# Fitting a minibinder to a winged helix-turn-helix domain

A tryptophan juts from a helix in the middle of the binding site, with an aspartate beside it and a glycine one turn along. The target is a winged helix-turn-helix domain-containing protein from unclassified Acidobacteriota, possibly just one domain of it.

Target sequence: MGVTIDQDIGQMAGAIWHALNPHGELSLAQLKKLVEGKKGPVFDWAIGWLTREGKVVIIPKKHSFNIRLK

Starting binder, 86 residues: MSEEERKEAIEELRDTRRRAKMAIKKLKEHPELKDSKGGEAVYFFIELGLRLIAIAIKLVKEDKELKKLAEEILKELEEAVKRDLN

Computed backbone of the complex, before any changes:
Amino acid sequence: MGVTIDQDIGQMAGAIWHALNPHGELSLAQLKKLVEGKKGPVFDWAIGWLTREGKVVIIPKKHSFNIRLK
Amino acid sequence: MSEEERKEAIEELRDTRRRAKMAIKKLKEHPELKDSKGGEAVYFFIELGLRLIAIAIKLVKEDKELKKLAEEILKELEEAVKRDLN
């Protein structure tokens, strides 16, 4: 029924990591589509979580951002 | 830059602004999160968003209107972080 924000972020971070693993690098738009699930800010906060842990890097492009496994 | 690419950049900036404001609001309304890993993730997302906007300003320097919009959004968010998250 209710889950903590930590649990929600952790589950989404796992989904993001698994989606990235076979590709290595994706645009943020492509990644969001692959892990679509529950739309909203949890995807954003999971990106923060993975970046804080040093598991991913954000790569700025001319008109977008990519994300890759570190 | 094409008119479509410019429109998409504007929408991306406004979307980033909205999402950053939502994250700031979350931390403001739940101060207990400051000492949790979840709250650190939210805070780091905000900081990442600010950094990405600053990079965008450098990338679009030839488009004065787009650069001005990005600078206004960055200033607004930095002020909100200082005011609400101190």

All structures and shifts in binding here come from computation, not experiment. Each step applies one or two swaps to the running best.

## The second binder helix

Problem: Binder Leu52 rests against target Ile58 and Phe65. What does L52W do?

Solution: Computed binding hardly moves, and the starting design stays. Tryptophan keeps target Phe65 but loses Ile58, so its bulk seems to buy nothing.

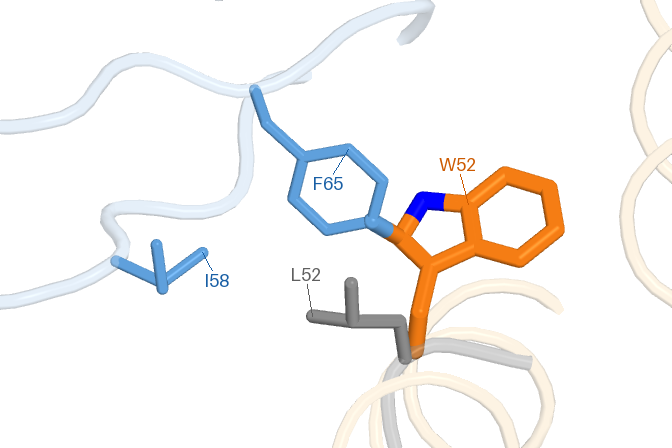
L52W beside target Ile58 and Phe65, with the old side chain gray, the new one orange and target residues blue. The close-ups each come from a single predicted structure, whose polar contacts are dashed; a bond that most other predictions lack is treated as absent in the text.

Problem: Binder Phe45 touches target Asp44 and Trp45. How does F45R fare?

Solution: It ranks about level and is not kept. Arginine forms a salt bridge with target Asp44 but leaves Trp45, perhaps an even trade.

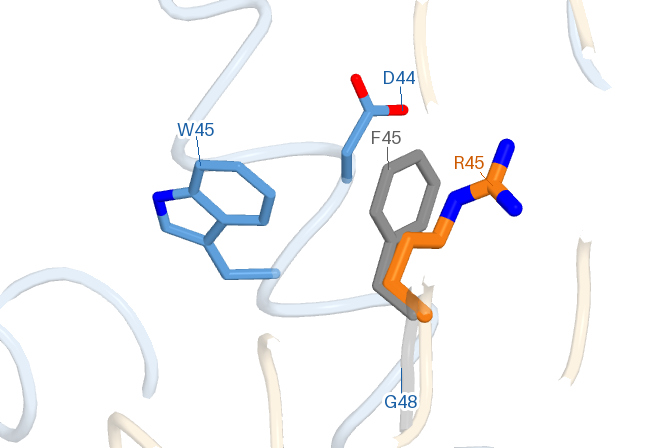
F45R with target Asp44, Trp45 and Gly48.

Problem: Binder Val42 lies against target Trp45. What follows from V42F?

Solution: The variant scores far below the running best. No reliable bound arrangement emerges, so crowding by the larger ring is only a guess.

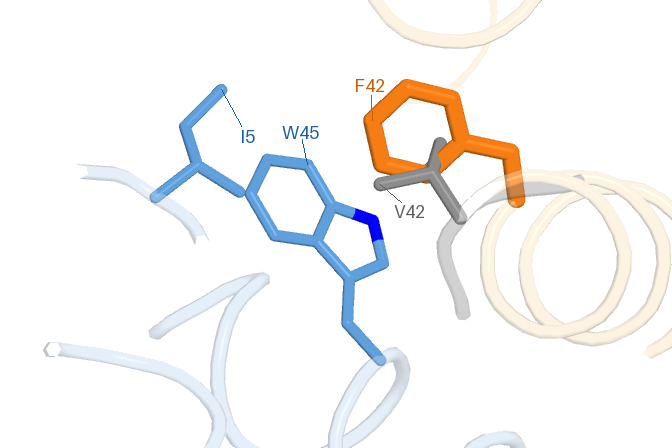
V42F with target Ile5 and Trp45.

Problem: Binder Phe44 covers target Gly48, Thr51 and Arg52. What does F44A do?

Solution: Computed binding goes up sharply, making this the running best. Alanine retains target Gly48 and Arg52, while binder Leu48 shifts from target Ile58 to Thr51. Glycine has no side chain, so a small partner probably lets the helices nestle together.

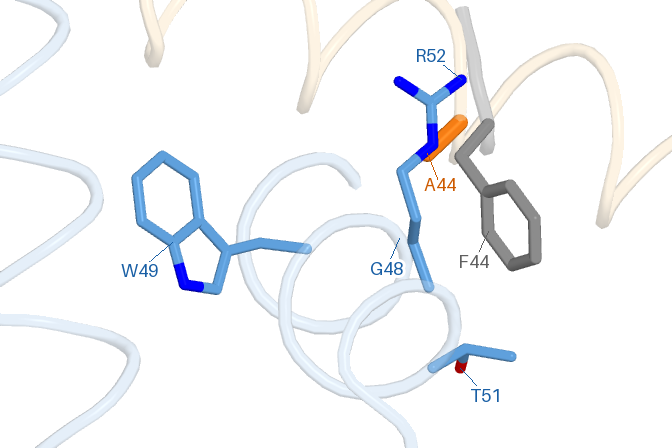
F44A with target Gly48, Trp49, Thr51 and Arg52.

Problem: Binder Ala44 now meets target Gly48 and Arg52. How does A44D compare?

Solution: It ranks far lower, despite a new salt bridge to target Arg52. Stripping water from a carboxylate in this close space may cost more than the pairing repays.

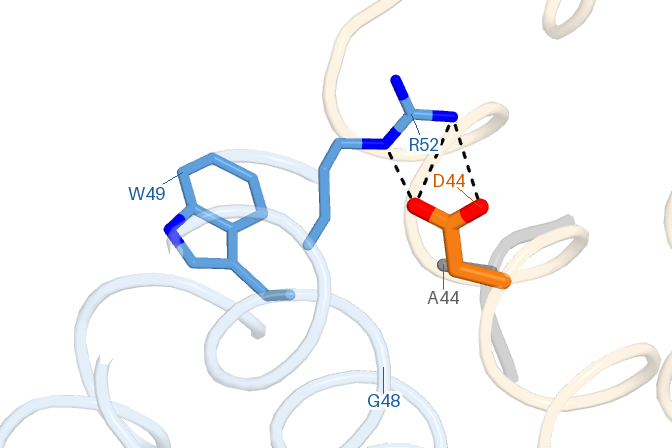
A44D with target Gly48, Trp49 and Arg52.

Problem: Binder Val42 still contacts target Trp45. What about V42A?

Solution: The predicted effect is negligible, and valine stays. Alanine also reaches target Trp45, suggesting that a small group suffices here.

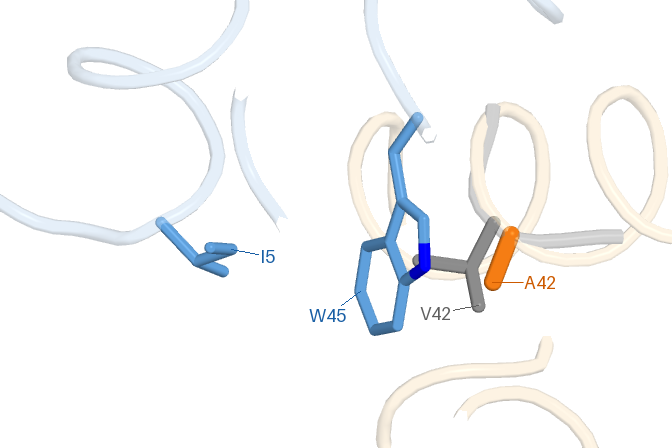
V42A with target Ile5 and Trp45.

## Around the target's tryptophans

Problem: Binder Lys26, on the first helix, leans on target Trp45. What does K26F change?

Solution: It scores about the same and is set aside. Phenylalanine keeps target Trp45 and adds target Met1, without evident benefit.

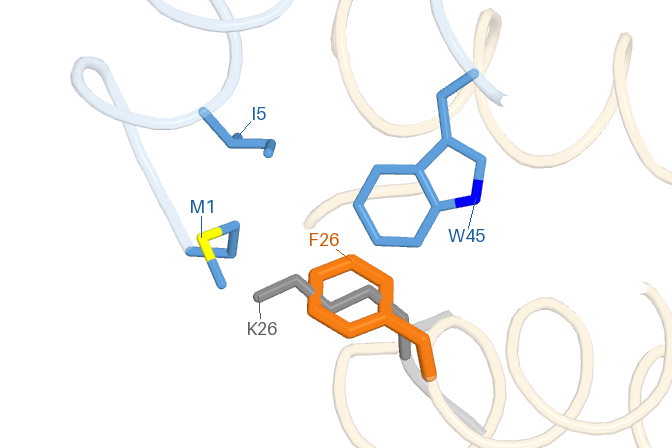
K26F with target Met1, Ile5 and Trp45.

Problem: Binder Arg19 pairs with target Asp44 near the like-charged target Lys32, and binder Lys26 touches target Trp45. How do R19K and K26R fare together?

Solution: This variant is expected to be a much weaker binder. Both positions keep their partners, but binder Met22 loses target Pro41 and binder Lys37 loses target Trp49. Even charge-preserving swaps may disturb packing, though neither can be blamed alone.

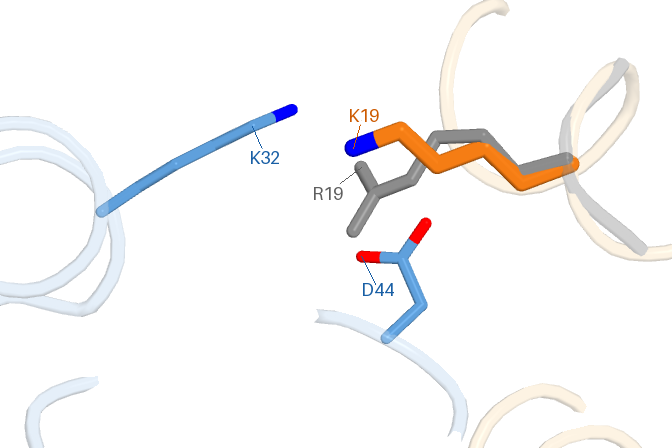
R19K with target Lys32 and Asp44.

Problem: Binder Lys26 meets target Trp45, while binder Glu40 only grazes target Arg52. What comes of K26F with E40T?

Solution: The pair ranks higher and is carried forward. Phenylalanine contacts target Ile5 and Trp45, and threonine contacts target Trp49 and Arg52. Since K26F alone is neutral, the gain probably comes from E40T or from the combination.

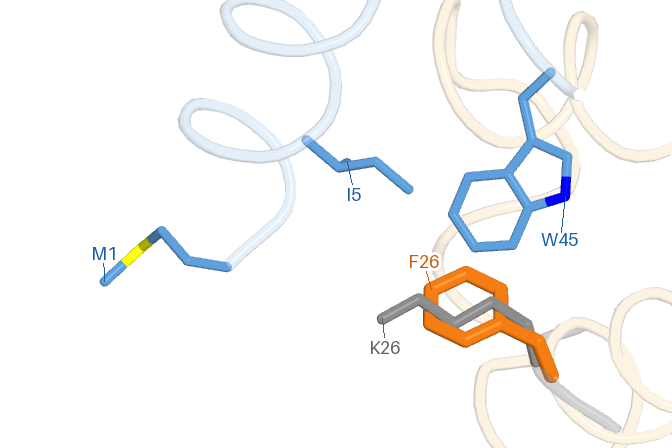
K26F with target Met1, Ile5 and Trp45.

Problem: Binder Phe26 spans target Ile5 and Trp45, and binder Ile55 touches target Pro60. What do F26M and I55M do?

Solution: Computed binding goes down. Binder Met26 lacks the contact with target Ile5, while binder Met55 adds target Phe65. Flexible methionines may cost more to hold in place, but the two effects cannot be separated.

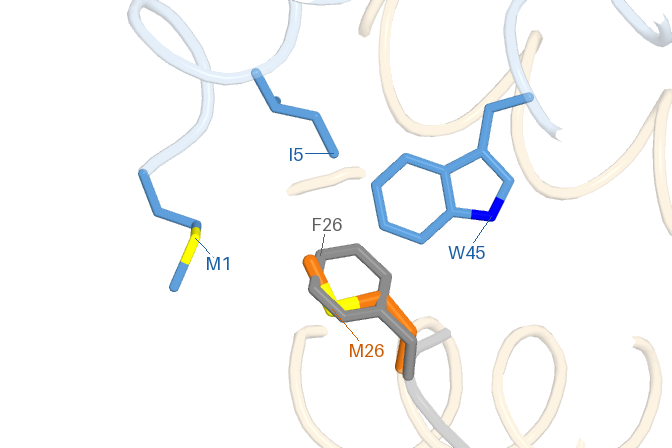
F26M with target Met1, Ile5 and Trp45.

Problem: Binder Arg19 still bridges to target Asp44, close to target Lys32. How does R19S rank?

Solution: It scores above the running best and replaces it. Serine fits against target Pro41 and Asp44, hydrogen-bonds to that aspartate and makes a backbone hydrogen bond with target Trp45. Binder Met22 and Ala23 gain contact with the tryptophan as binder Phe26 loses it. Closer packing and less charge repulsion plausibly outweigh the lost salt bridge.

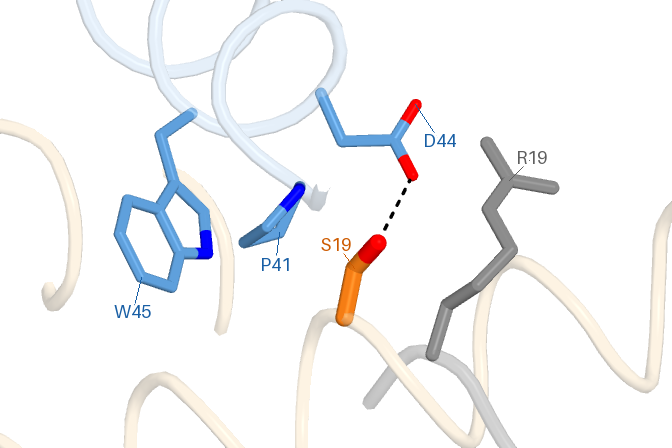
R19S with target Pro41, Asp44 and Trp45.

Problem: Binder Ala41 sits against target Ile9 and Trp49. What is the effect of A41V?

Solution: The predicted effect is strongly negative. The complex cannot be modelled with confidence; possibly there is no room for valine's two extra carbons.

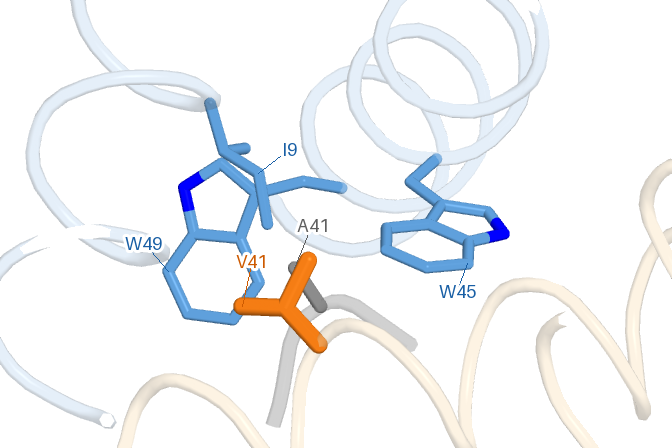
A41V with target Ile9, Trp45 and Trp49.

## Target Arg52 and the wing

Problem: Binder Ala44 faces target Gly48 and Arg52. What happens with A44R?

Solution: Computed binding drops steeply. Arginine adds target Thr51, but binder contacts elsewhere with target Asp6, Trp45 and Trp49 are lost. With phenylalanine and aspartate also trailing alanine, size is the likeliest shared problem.

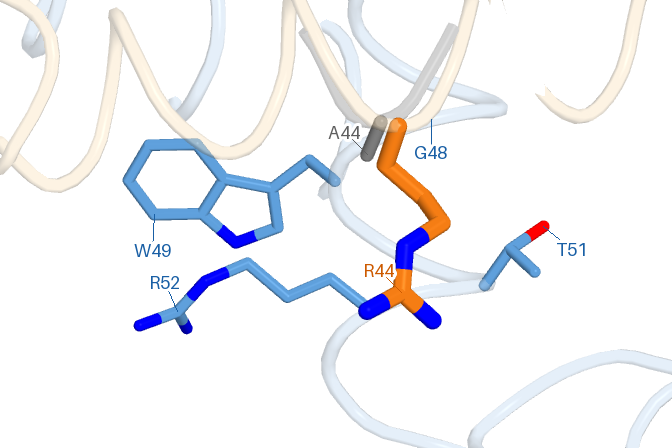
A44R with target Gly48, Trp49, Thr51 and Arg52.

Problem: Binder Leu59 touches target Phe65 in the wing, a pair of strands joined by a loop. How does L59E fare?

Solution: The ranking is essentially unchanged, so leucine remains. Glutamate merely brushes target Lys61 and Lys62, whose positive charge might offset the lost packing.

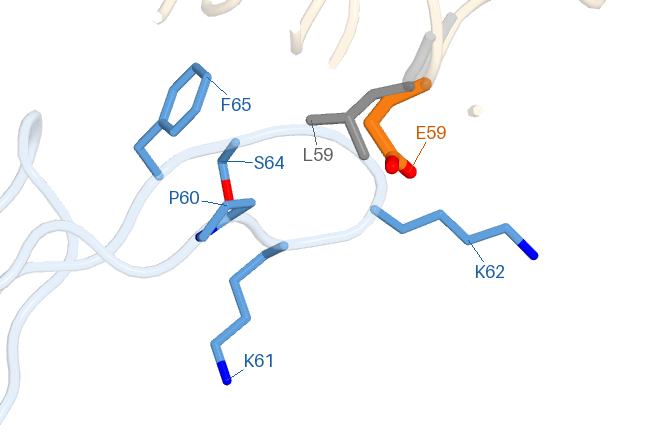
L59E with target Pro60, Lys61, Lys62, Ser64 and Phe65.

Problem: Binder Thr40 contacts target Trp49 and Arg52, and binder Ile55 contacts target Pro60 and Phe65. What do T40I and I55E bring?

Solution: Together they score level with the running best, and neither is kept. Both positions retain their partners, which suggests tolerance, although opposing effects could be cancelling.

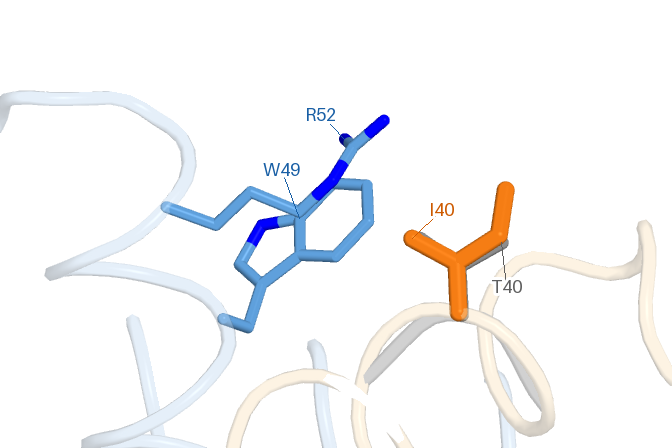
T40I with target Trp49 and Arg52.

Problem: Binder Leu52 still rests on target Ile58 and Phe65. What does L52W do in the present background?

Solution: This time it ranks far lower. Tryptophan additionally reaches target Leu28 and Ile47, but binder Leu48 loses target Ile58 and binder Leu59 loses target Phe65. The intervening swaps may have seated the helix so that bulk tolerated at the start now displaces its neighbours.

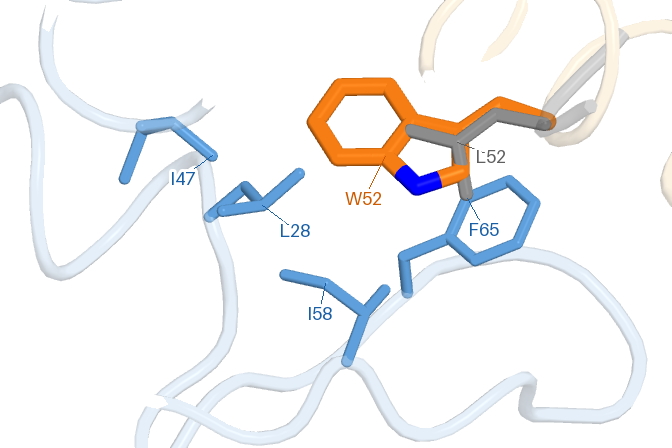
L52W with target Leu28, Ile47, Ile58 and Phe65.

Problem: Binder Thr40 lies against target Trp49 and Arg52. How does T40D compare?

Solution: A far weaker binder is expected. Aspartate scarcely reaches either residue, and several other contacts vanish, although binder Glu47 gains a salt bridge to target Arg52. This spot seems to prefer the nonpolar surface of threonine or isoleucine to a carboxylate.

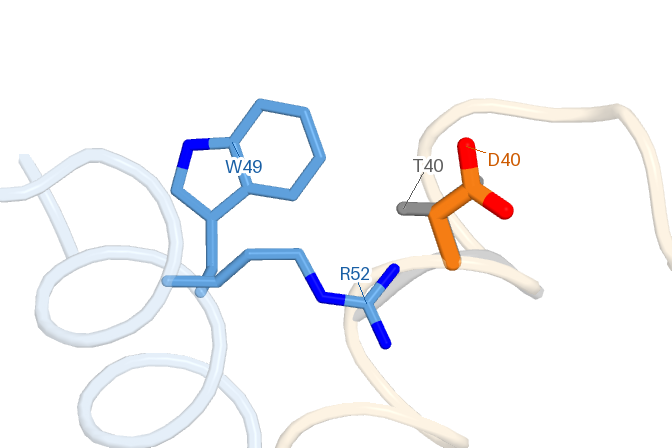
T40D with target Trp49 and Arg52.

## The whole interface

The best design overall carries R19S, K26F, E40T and F44A. It ranks far above the start, and its interface is predicted with confidence.

Final sequence: MSEEERKEAIEELRDTRRSAKMAIKFLKEHPELKDSKGGTAVYAFIELGLRLIAIAIKLVKEDKELKKLAEEILKELEEAVKRDLN

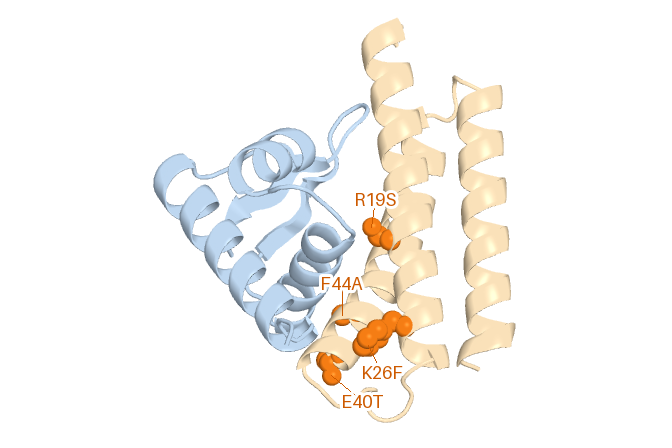
The final complex, with the target pale blue, the binder pale orange and side chains that differ from the start as orange spheres.

The predictions favor small side chains where the binder's second helix crosses target Trp45, Gly48 and Trp49: alanine at binder positions 41 and 44, and valine or alanine at 42. They also favor serine at binder position 19, hydrogen-bonding to target Asp44, and an uncharged, branched residue such as threonine at 40. Binder Phe26 covers target Ile5, though it shows no benefit alone.

Toward the wing, binder Leu48 and Leu52 supply nonpolar packing around target Ile58 and Phe65. Binder positions 45 and 59, and perhaps 55, appear more forgiving.

The changes to avoid are added bulk at binder positions 41, 42, 44 and 52, and aspartate at 40 or 44. In these models, a close fit counts for more than an extra salt bridge.